The surface I'd like to show you is a patch of strands and loops on a PAAR domain-containing protein from an unclassified Variovorax. It mixes phenylalanines, valines and a proline with glycines and positively charged side chains, and our binder, a nanobody, was modelled covering it. Every structure and binding effect you'll hear about was computed, and none was measured.

Here is the target: MHDLPPAERESQLSSGGSGLPVIRVGDKTTHGGFVIEGIDDFKIDGVPVSGVGHKVVCPRCFGVHQIAEGSARTVVHGIPIATESMKTTCGALLIASQKRFCLDPSTILTSRTGQAA

And here is the starting nanobody: QVQLVESGGGLVQAGDSLRLSCAASGRNIKPIDMGWFRQAPGKERERVASIIPFRGYTDYADSVKGRFTISRDNAKRTLYLQMNTLKPEDTAVYYCAALDLSGSMYWGQGTQVTVSS

Predicted complex (target, then binder):
Amino acid sequence: MHDLPPAERESQLSSGGSGLPVIRVGDKTTHGGFVIEGIDDFKIDGVPVSGVGHKVVCPRCFGVHQIAEGSARTVVHGIPIATESMKTTCGALLIASQKRFCLDPSTILTSRTGQAA
Amino acid sequence: QVQLVESGGGLVQAGDSLRLSCAASGRNIKPIDMGWFRQAPGKERERVASIIPFRGYTDYADSVKGRFTISRDNAKRTLYLQMNTLKPEDTAVYYCAALDLSGSMYWGQGTQVTVSS
Repeated sequence: MHDLPPAERESQLSSGGSGLPVIRVGDKTTHGGFVIEGIDDFKIDGVPVSGVGHKVVCPRCFGVHQIAEGSARTVVHGIPIATESMKTTCGALLIASQKRFCLDPSTILTSRTGQAA
Repeated sequence: QVQLVESGGGLVQAGDSLRLSCAASGRNIKPIDMGWFRQAPGKERERVASIIPFRGYTDYADSVKGRFTISRDNAKRTLYLQMNTLKPEDTAVYYCAALDLSGSMYWGQGTQVTVSS
């Protein structure tokens, strides 16, 4: 498996410190939308973690949008993991519901990994 | 097959109220976003109001905020638009729209609303 084991993935997510909280399925956006996709086998507190290309529903922009930004350093199944304050394709900001597990807010642009936008 | 059918349009005077209905029939698409759009002669179609069915989150165009209310009866698969304090500028064909998870958009045939001064 090219990803870290589940327990090791959680130990690499910091609690407290300088990072930003990780985004999961169900997390809201500043447009009043929410995240509807994640990585089924990479969870925090039983909820899948979300990253670049995962779908977001937006009532303001009407339609299905995607997470557009993700971590340069934490990639699971080829998906850069998203944190709070990262953008969707419609320009909304992600809002994390959990605040314990964080990542350094480095951003990878997804234009070279394909269909994120 | 999915079929959306609008009703409740008509000719009214400025200041009047109307309630539009949109009934869905055929295949159950379980929409992730629904909305009302309108198109006046010579103008582009614009979003009027939207709702995310399972969460109840709504969004309104600025021109109708405070006057129009979108709602949905999930059991009846019916979308509503309550239009209060109508103005001549609200004159348009009103369309019901639904969006499924795949990004497919379904439209009704439209219902005419005409507001005379």

I'll number each chain sequentially, without an antibody numbering scheme. A script chose the changes, making each on the running best, which at first was the starting design.

## Mutant 1: R55K

For predicted binding to the target, R55K was inconsequential. The binder's Arg55, in CDR2, lay against the target's Phe34, and lysine did likewise. Both offer a long hydrocarbon stem with a positive tip, so this contact apparently didn't need arginine in particular. Arg55 stayed.

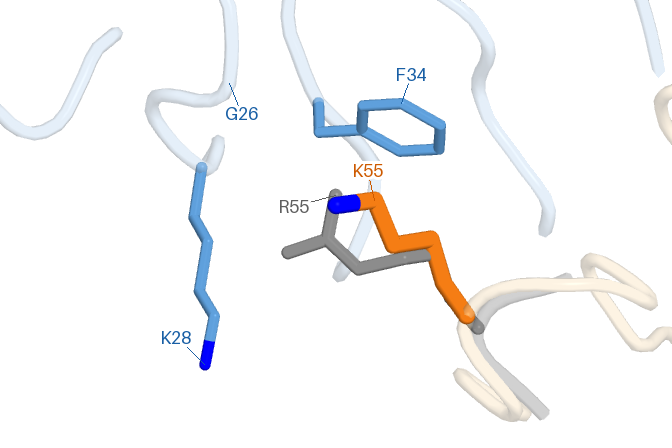
R55K near the target's Gly26, Lys28 and Phe34, with the old side chain gray, the new one orange and target residues blue. In every panel, a dashed line is a polar contact in that particular model; only those that persist from model to model count as bonds in the text.

## Mutant 2: I52A

Predicted affinity for the I52A variant went down sharply. In CDR2, the binder's Ile52 had rested on a hydrophobic cluster formed by the target's Phe34, Val57 and Pro59. With alanine, no reliable complex emerged. I'd infer that a lone methyl group left too much of that cluster uncovered. Ile52 was kept.

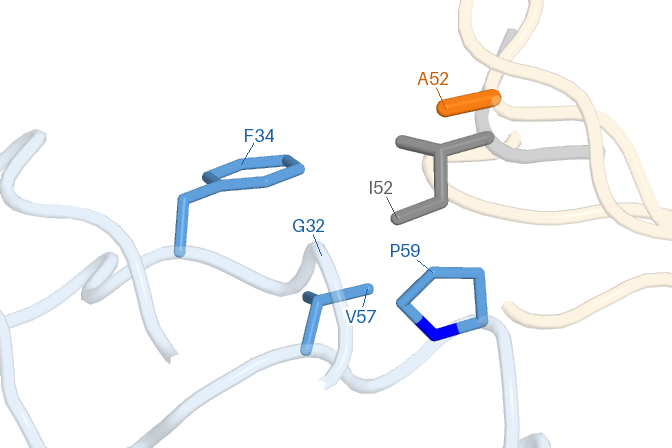
I52A with the target's Gly32, Phe34, Val57 and Pro59.

## Mutant 3: D33Y

Introducing D33Y into the binder greatly decreased its predicted affinity for the target. Asp33, in the binder's CDR1, had touched the target's Phe62 and hydrogen-bonded to the backbone of Gly63. The tyrosine version couldn't be placed with confidence, perhaps because its ring was too bulky for a spot so near the target's main chain. It was dropped.

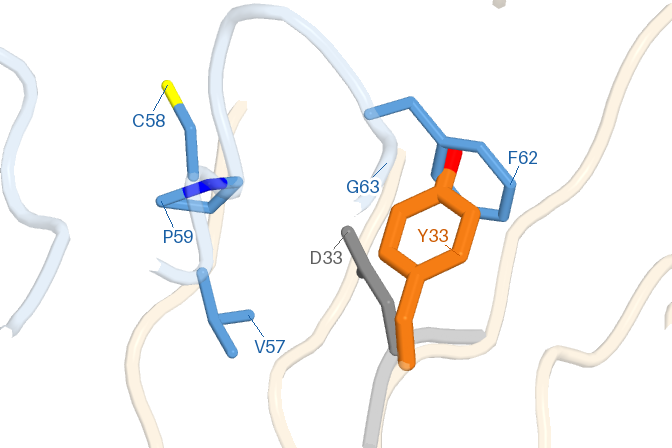
D33Y laid onto the earlier design's pose, beside the target's Val57, Pro59, Phe62 and Gly63.

## Mutant 4: G35S

With G35S in place, the binder fell far short of the running best in predicted binding. Its Gly35, in CDR1, only grazed the target's Phe62, yet serine left no trustworthy bound structure. Having no side chain may be exactly what made room for that ring, although a disturbance of the nanobody's own fold is also possible. The glycine remained.

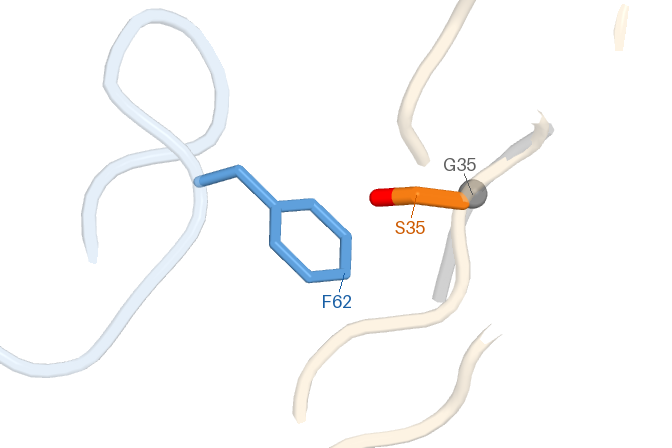
G35S superimposed on the earlier design's pose, next to the target's Phe62.

## Mutant 5: I32V

Once I32V was made, the binder was predicted to grip the target about as tightly as the running best did. Ile32, in its CDR1, leaned on the target's Val57, and valine, one carbon shorter, preserved that hydrophobic contact. The change wasn't carried forward.

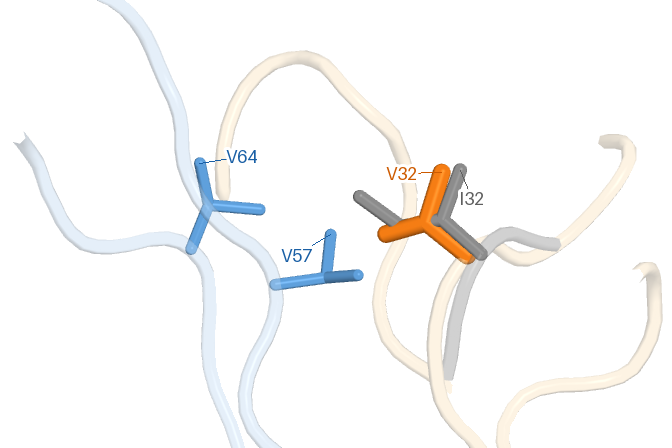
I32V alongside the target's Val57 and Val64.

## Mutant 6: L101F

For binding to the target, L101F made no real difference in the prediction. The binder's Leu101, in CDR3, just brushed the target's Ile36, Lys55 and Val64. Phenylalanine settled against Ile36 and Glu37, but the binder's Leu99 lost touch with the target's Phe62. Gain and loss may have cancelled, and Leu101 stayed.

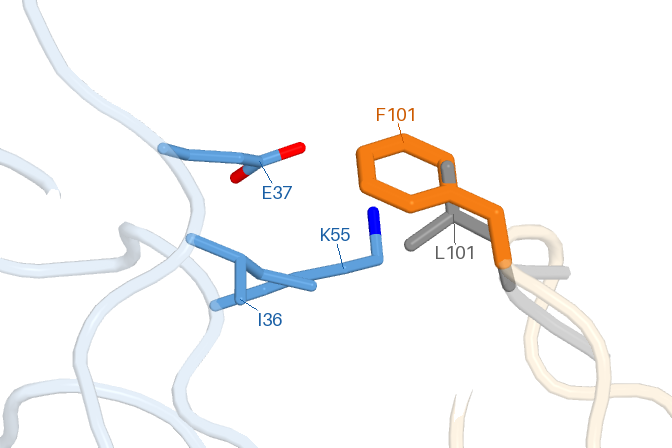
L101F with the target's Ile36, Glu37 and Lys55.

## Mutant 7: L99T

Predicted affinity for the L99T variant went up. Leu99, in the binder's CDR3, had spread across the target's Phe62, Gly63 and Val64, whereas threonine met only Gly63. Lost contacts hardly explain a gain, but a small, polar side chain may sit more comfortably beside the exposed backbone of a glycine. This mutant became the running best.

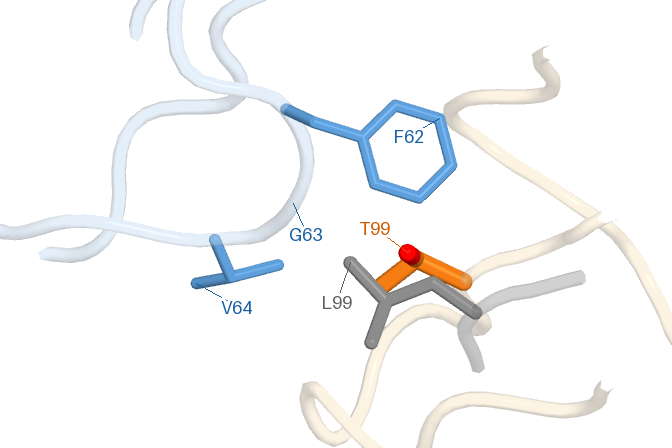
L99T against the target's Phe62, Gly63 and Val64.

## Mutant 8: S50W

Introducing S50W into the binder cut its predicted affinity drastically. Ser50, in the binder's CDR2, had nestled against the target's Pro59 and Phe62 and hydrogen-bonded to the Pro59 backbone. Tryptophan gave no dependable model of the complex. It presumably sacrificed that bond while forcing a large ring system into a serine-sized space, and Ser50 was retained.

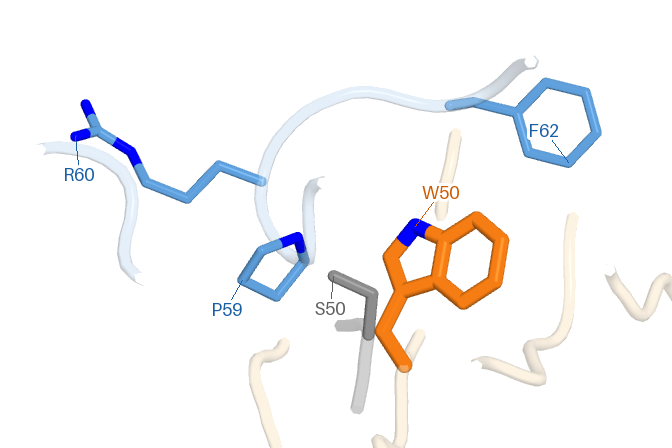
S50W near the target's Pro59, Arg60 and Phe62.

## Mutant 9: T99I

With T99I in place, the binder underperformed the running best in predicted binding. Isoleucine kept threonine's contact with the target's Gly63 and also reached Phe62. Notice that, as with leucine, more hydrophobic contact from this CDR3 position didn't pay. Threonine's smaller size or its hydroxyl may have mattered more, and it stayed.

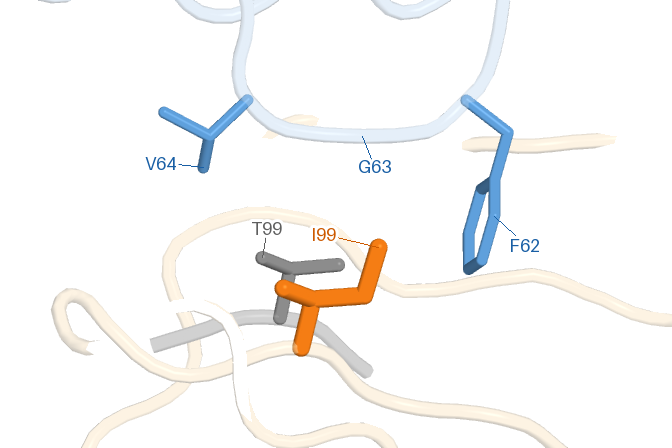
T99I beside the target's Phe62, Gly63 and Val64.

## Mutant 10: T99D

Once T99D was made, the binder was expected to hold the target more loosely than the running best did. Aspartate touched the target's Gly63, as threonine had, and the binder's Ile32 gained a contact with the target's Val64. Those contacts don't account for the decline. Possibly a charge was costly to shield from water here, so being small and polar wasn't enough. Thr99 remained.

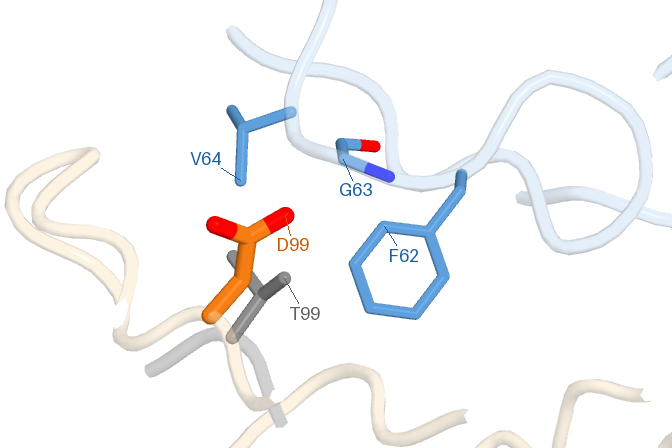
T99D with the target's Phe62, Gly63 and Val64.

## Mutant 11: D33V

For predicted binding to the target, D33V was beneficial. In the running best, the binder's Asp33 lay against the target's Val57 and Phe62 and hydrogen-bonded to the Gly63 backbone. Valine gave up the bond but touched all of those residues, and the binder's framework Arg47 gained a contact with Phe62.

My reading is that these greasy neighbours preferred a nonpolar partner to a charge, provided it was compact, as tyrosine was not. D33V joined L99T in the running best.

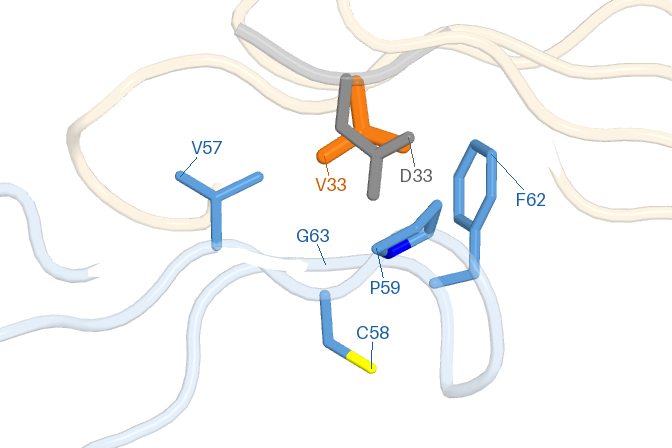
D33V among the target's Val57, Pro59, Phe62 and Gly63.

## Mutant 12: T99W

Predicted affinity for the T99W variant dropped. Tryptophan reached the target's Val64 as well as Gly63, but there were losses elsewhere. The binder's Arg47 left the target's Phe62, and the backbone hydrogen bond from its Leu101 to the target's Lys55 disappeared. The bulky ring probably nudged the interface out of place. Threonine was kept.

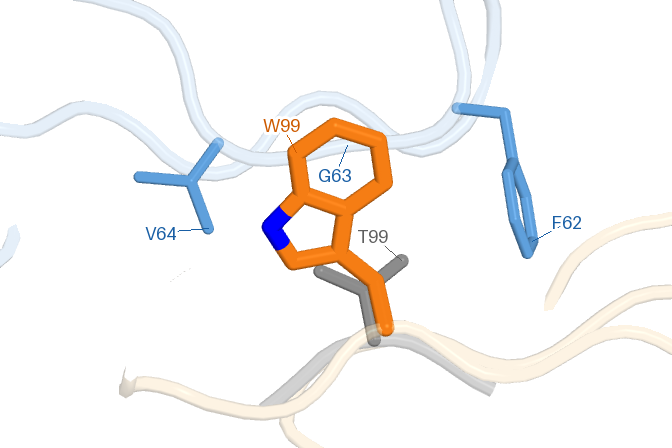
T99W next to the target's Phe62, Gly63 and Val64.

## Mutant 13: L101V

Introducing L101V into the binder left its predicted affinity essentially unchanged. By now its Leu101 touched the target's Ile36 and made that backbone hydrogen bond to Lys55. Valine lost the Ile36 contact and kept the bond. Together with the phenylalanine result, this suggested that side-chain size mattered little here. The leucine stayed.

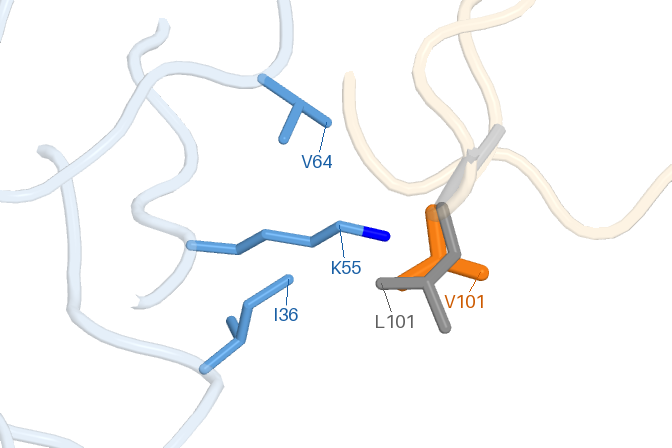
L101V near the target's Ile36, Lys55 and Val64.

## Mutant 14: Y57S

With Y57S in place, the binder outperformed the running best in predicted binding. Tyr57, in its CDR2, had lain against the target's Lys28 and Phe34, while serine merely skimmed the target's Gly32. The contacts alone don't explain this, though the ring may have crowded that part of the interface. Y57S was carried forward with D33V and L99T.

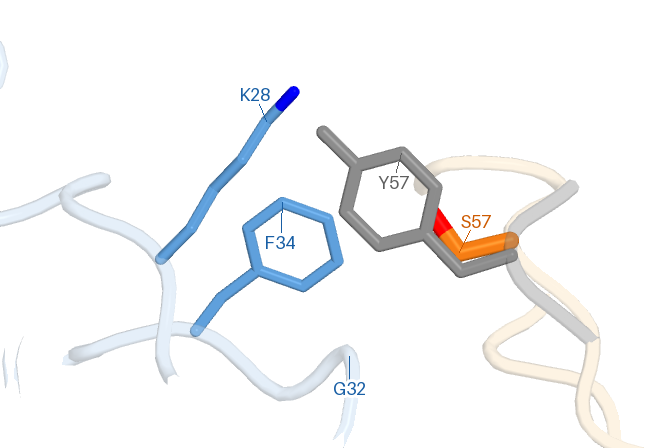
Y57S with the target's Lys28, Gly32 and Phe34.

## Mutant 15: A97V

Once A97V was made, the binder's predicted grip on the target was about as tight as before. Ala97, at the base of its CDR3, touched the target's Phe62, and so did valine. There seemed to be room for a little more hydrocarbon but no reward for it, and alanine remained.

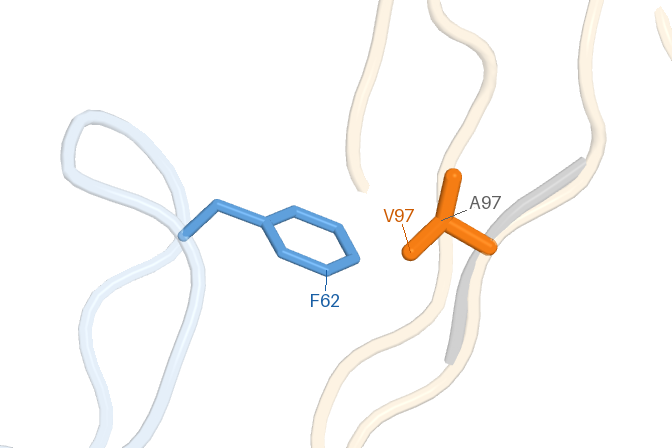
A97V beside the target's Phe62.

## Mutant 16: G103W

For predicted binding to the target, G103W was harmful. The binder's Gly103, in CDR3, had only faint contact with the target's Val64. Tryptophan lay across Lys55, Val64 and Gln66, so the contact list gives no reason for the loss. The loop may have needed glycine's backbone freedom, and Gly103 was kept.

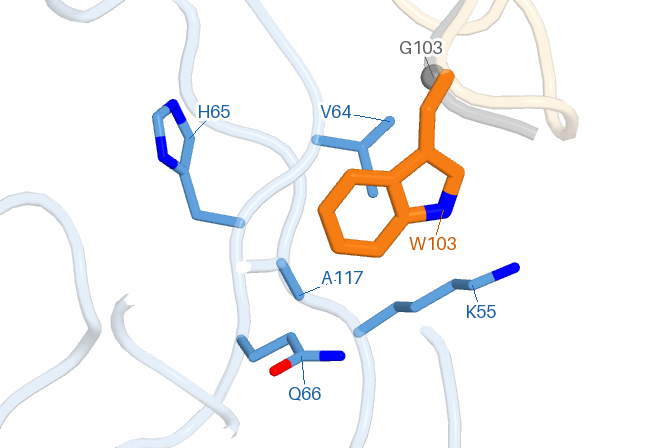
G103W with the target's Lys55, Val64 and Gln66.

## Mutant 17: I32V

Predicted affinity for the I32V variant rose this time. You'll remember that the same change was neutral in the starting design. With D33V, Y57S and L99T present, the binder's Ile32 touched the target's Val64 as well as Val57, and valine kept only Val57. Trimming it may have eased a fit that had become tight, though I can't say which earlier change made the difference. This mutant became the running best.

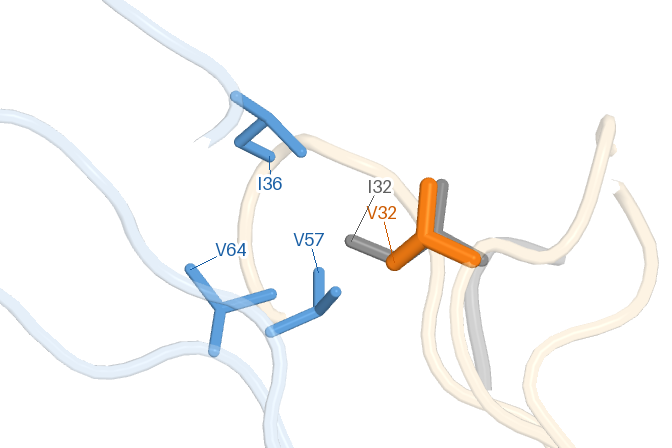
I32V near the target's Ile36, Val57 and Val64.

## Mutant 18: I52V

Introducing I52V into the binder left its predicted affinity about where it was. Like the binder's Ile52, valine contacted the target's Phe34, Val57 and Pro59. A branched hydrophobic side chain apparently sufficed to cover this cluster, where alanine had not. Ile52 stayed.

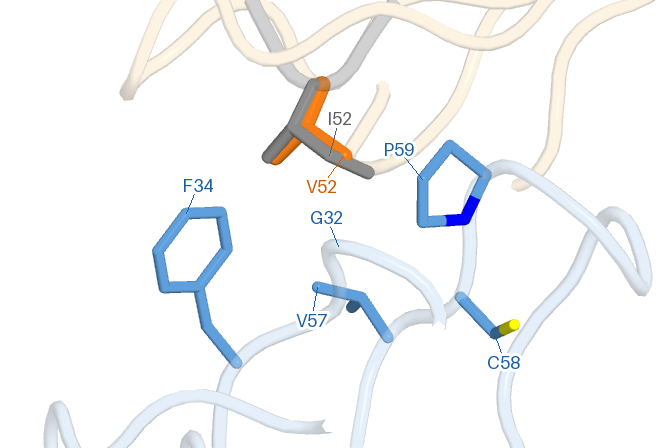
I52V against the target's Phe34, Val57 and Pro59.

## What this target wants

The best design overall carried I32V/D33V/Y57S/L99T. It was predicted to bind far better than the starting nanobody, and its interface was modelled with confidence.

Here is its sequence: QVQLVESGGGLVQAGDSLRLSCAASGRNIKPVVMGWFRQAPGKERERVASIIPFRGSTDYADSVKGRFTISRDNAKRTLYLQMNTLKPEDTAVYYCAATDLSGSMYWGQGTQVTVSS

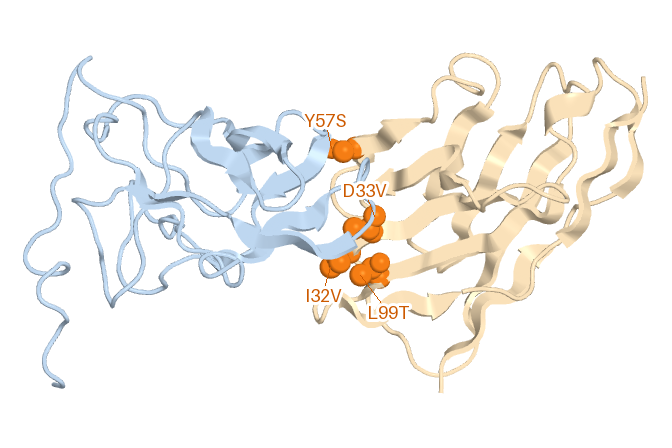
The whole final complex, with the target pale blue, the binder pale orange and the side chains that differ from the start as orange spheres.

So what did the predictions favor? First, a close fit around the target's Phe62, which was surrounded by the binder's Val33, Phe37, Arg47, Ser50, Ala97 and Met105. That meant a compact hydrophobic residue at binder position 33, glycine at 35, serine at 50, and alanine or valine at 97. Second, they favored branched hydrophobic cover for the target's Phe34, Val57 and Pro59, with isoleucine or valine at binder position 52 and, in the improved background, valine at 32. Nearby, arginine or lysine served at 55, and serine was preferred to tyrosine at 57.

Third, the best model retained several polar links. The binder's Ser50 bonded to the target's Pro59 backbone, its Arg47 to the Arg60 backbone, and its Leu101 made a backbone hydrogen bond to Lys55. The binder's Asp59 also formed a salt bridge with the target's Arg60. Positions 37, 47, 59 and 105 of the binder were never varied, so their importance is inferred from the structure alone. Opposite the target's Gly63, the predictions favored small, uncharged threonine at binder position 99.

Finally, they argued against large aromatics at binder positions 33, 50, 99 and 103, against aspartate or larger hydrophobic residues at 99, against even serine at 35, and against shrinking 52 to alanine. On this surface, the favored side chain was often a modest one that fitted, even when a bigger one touched more of the target.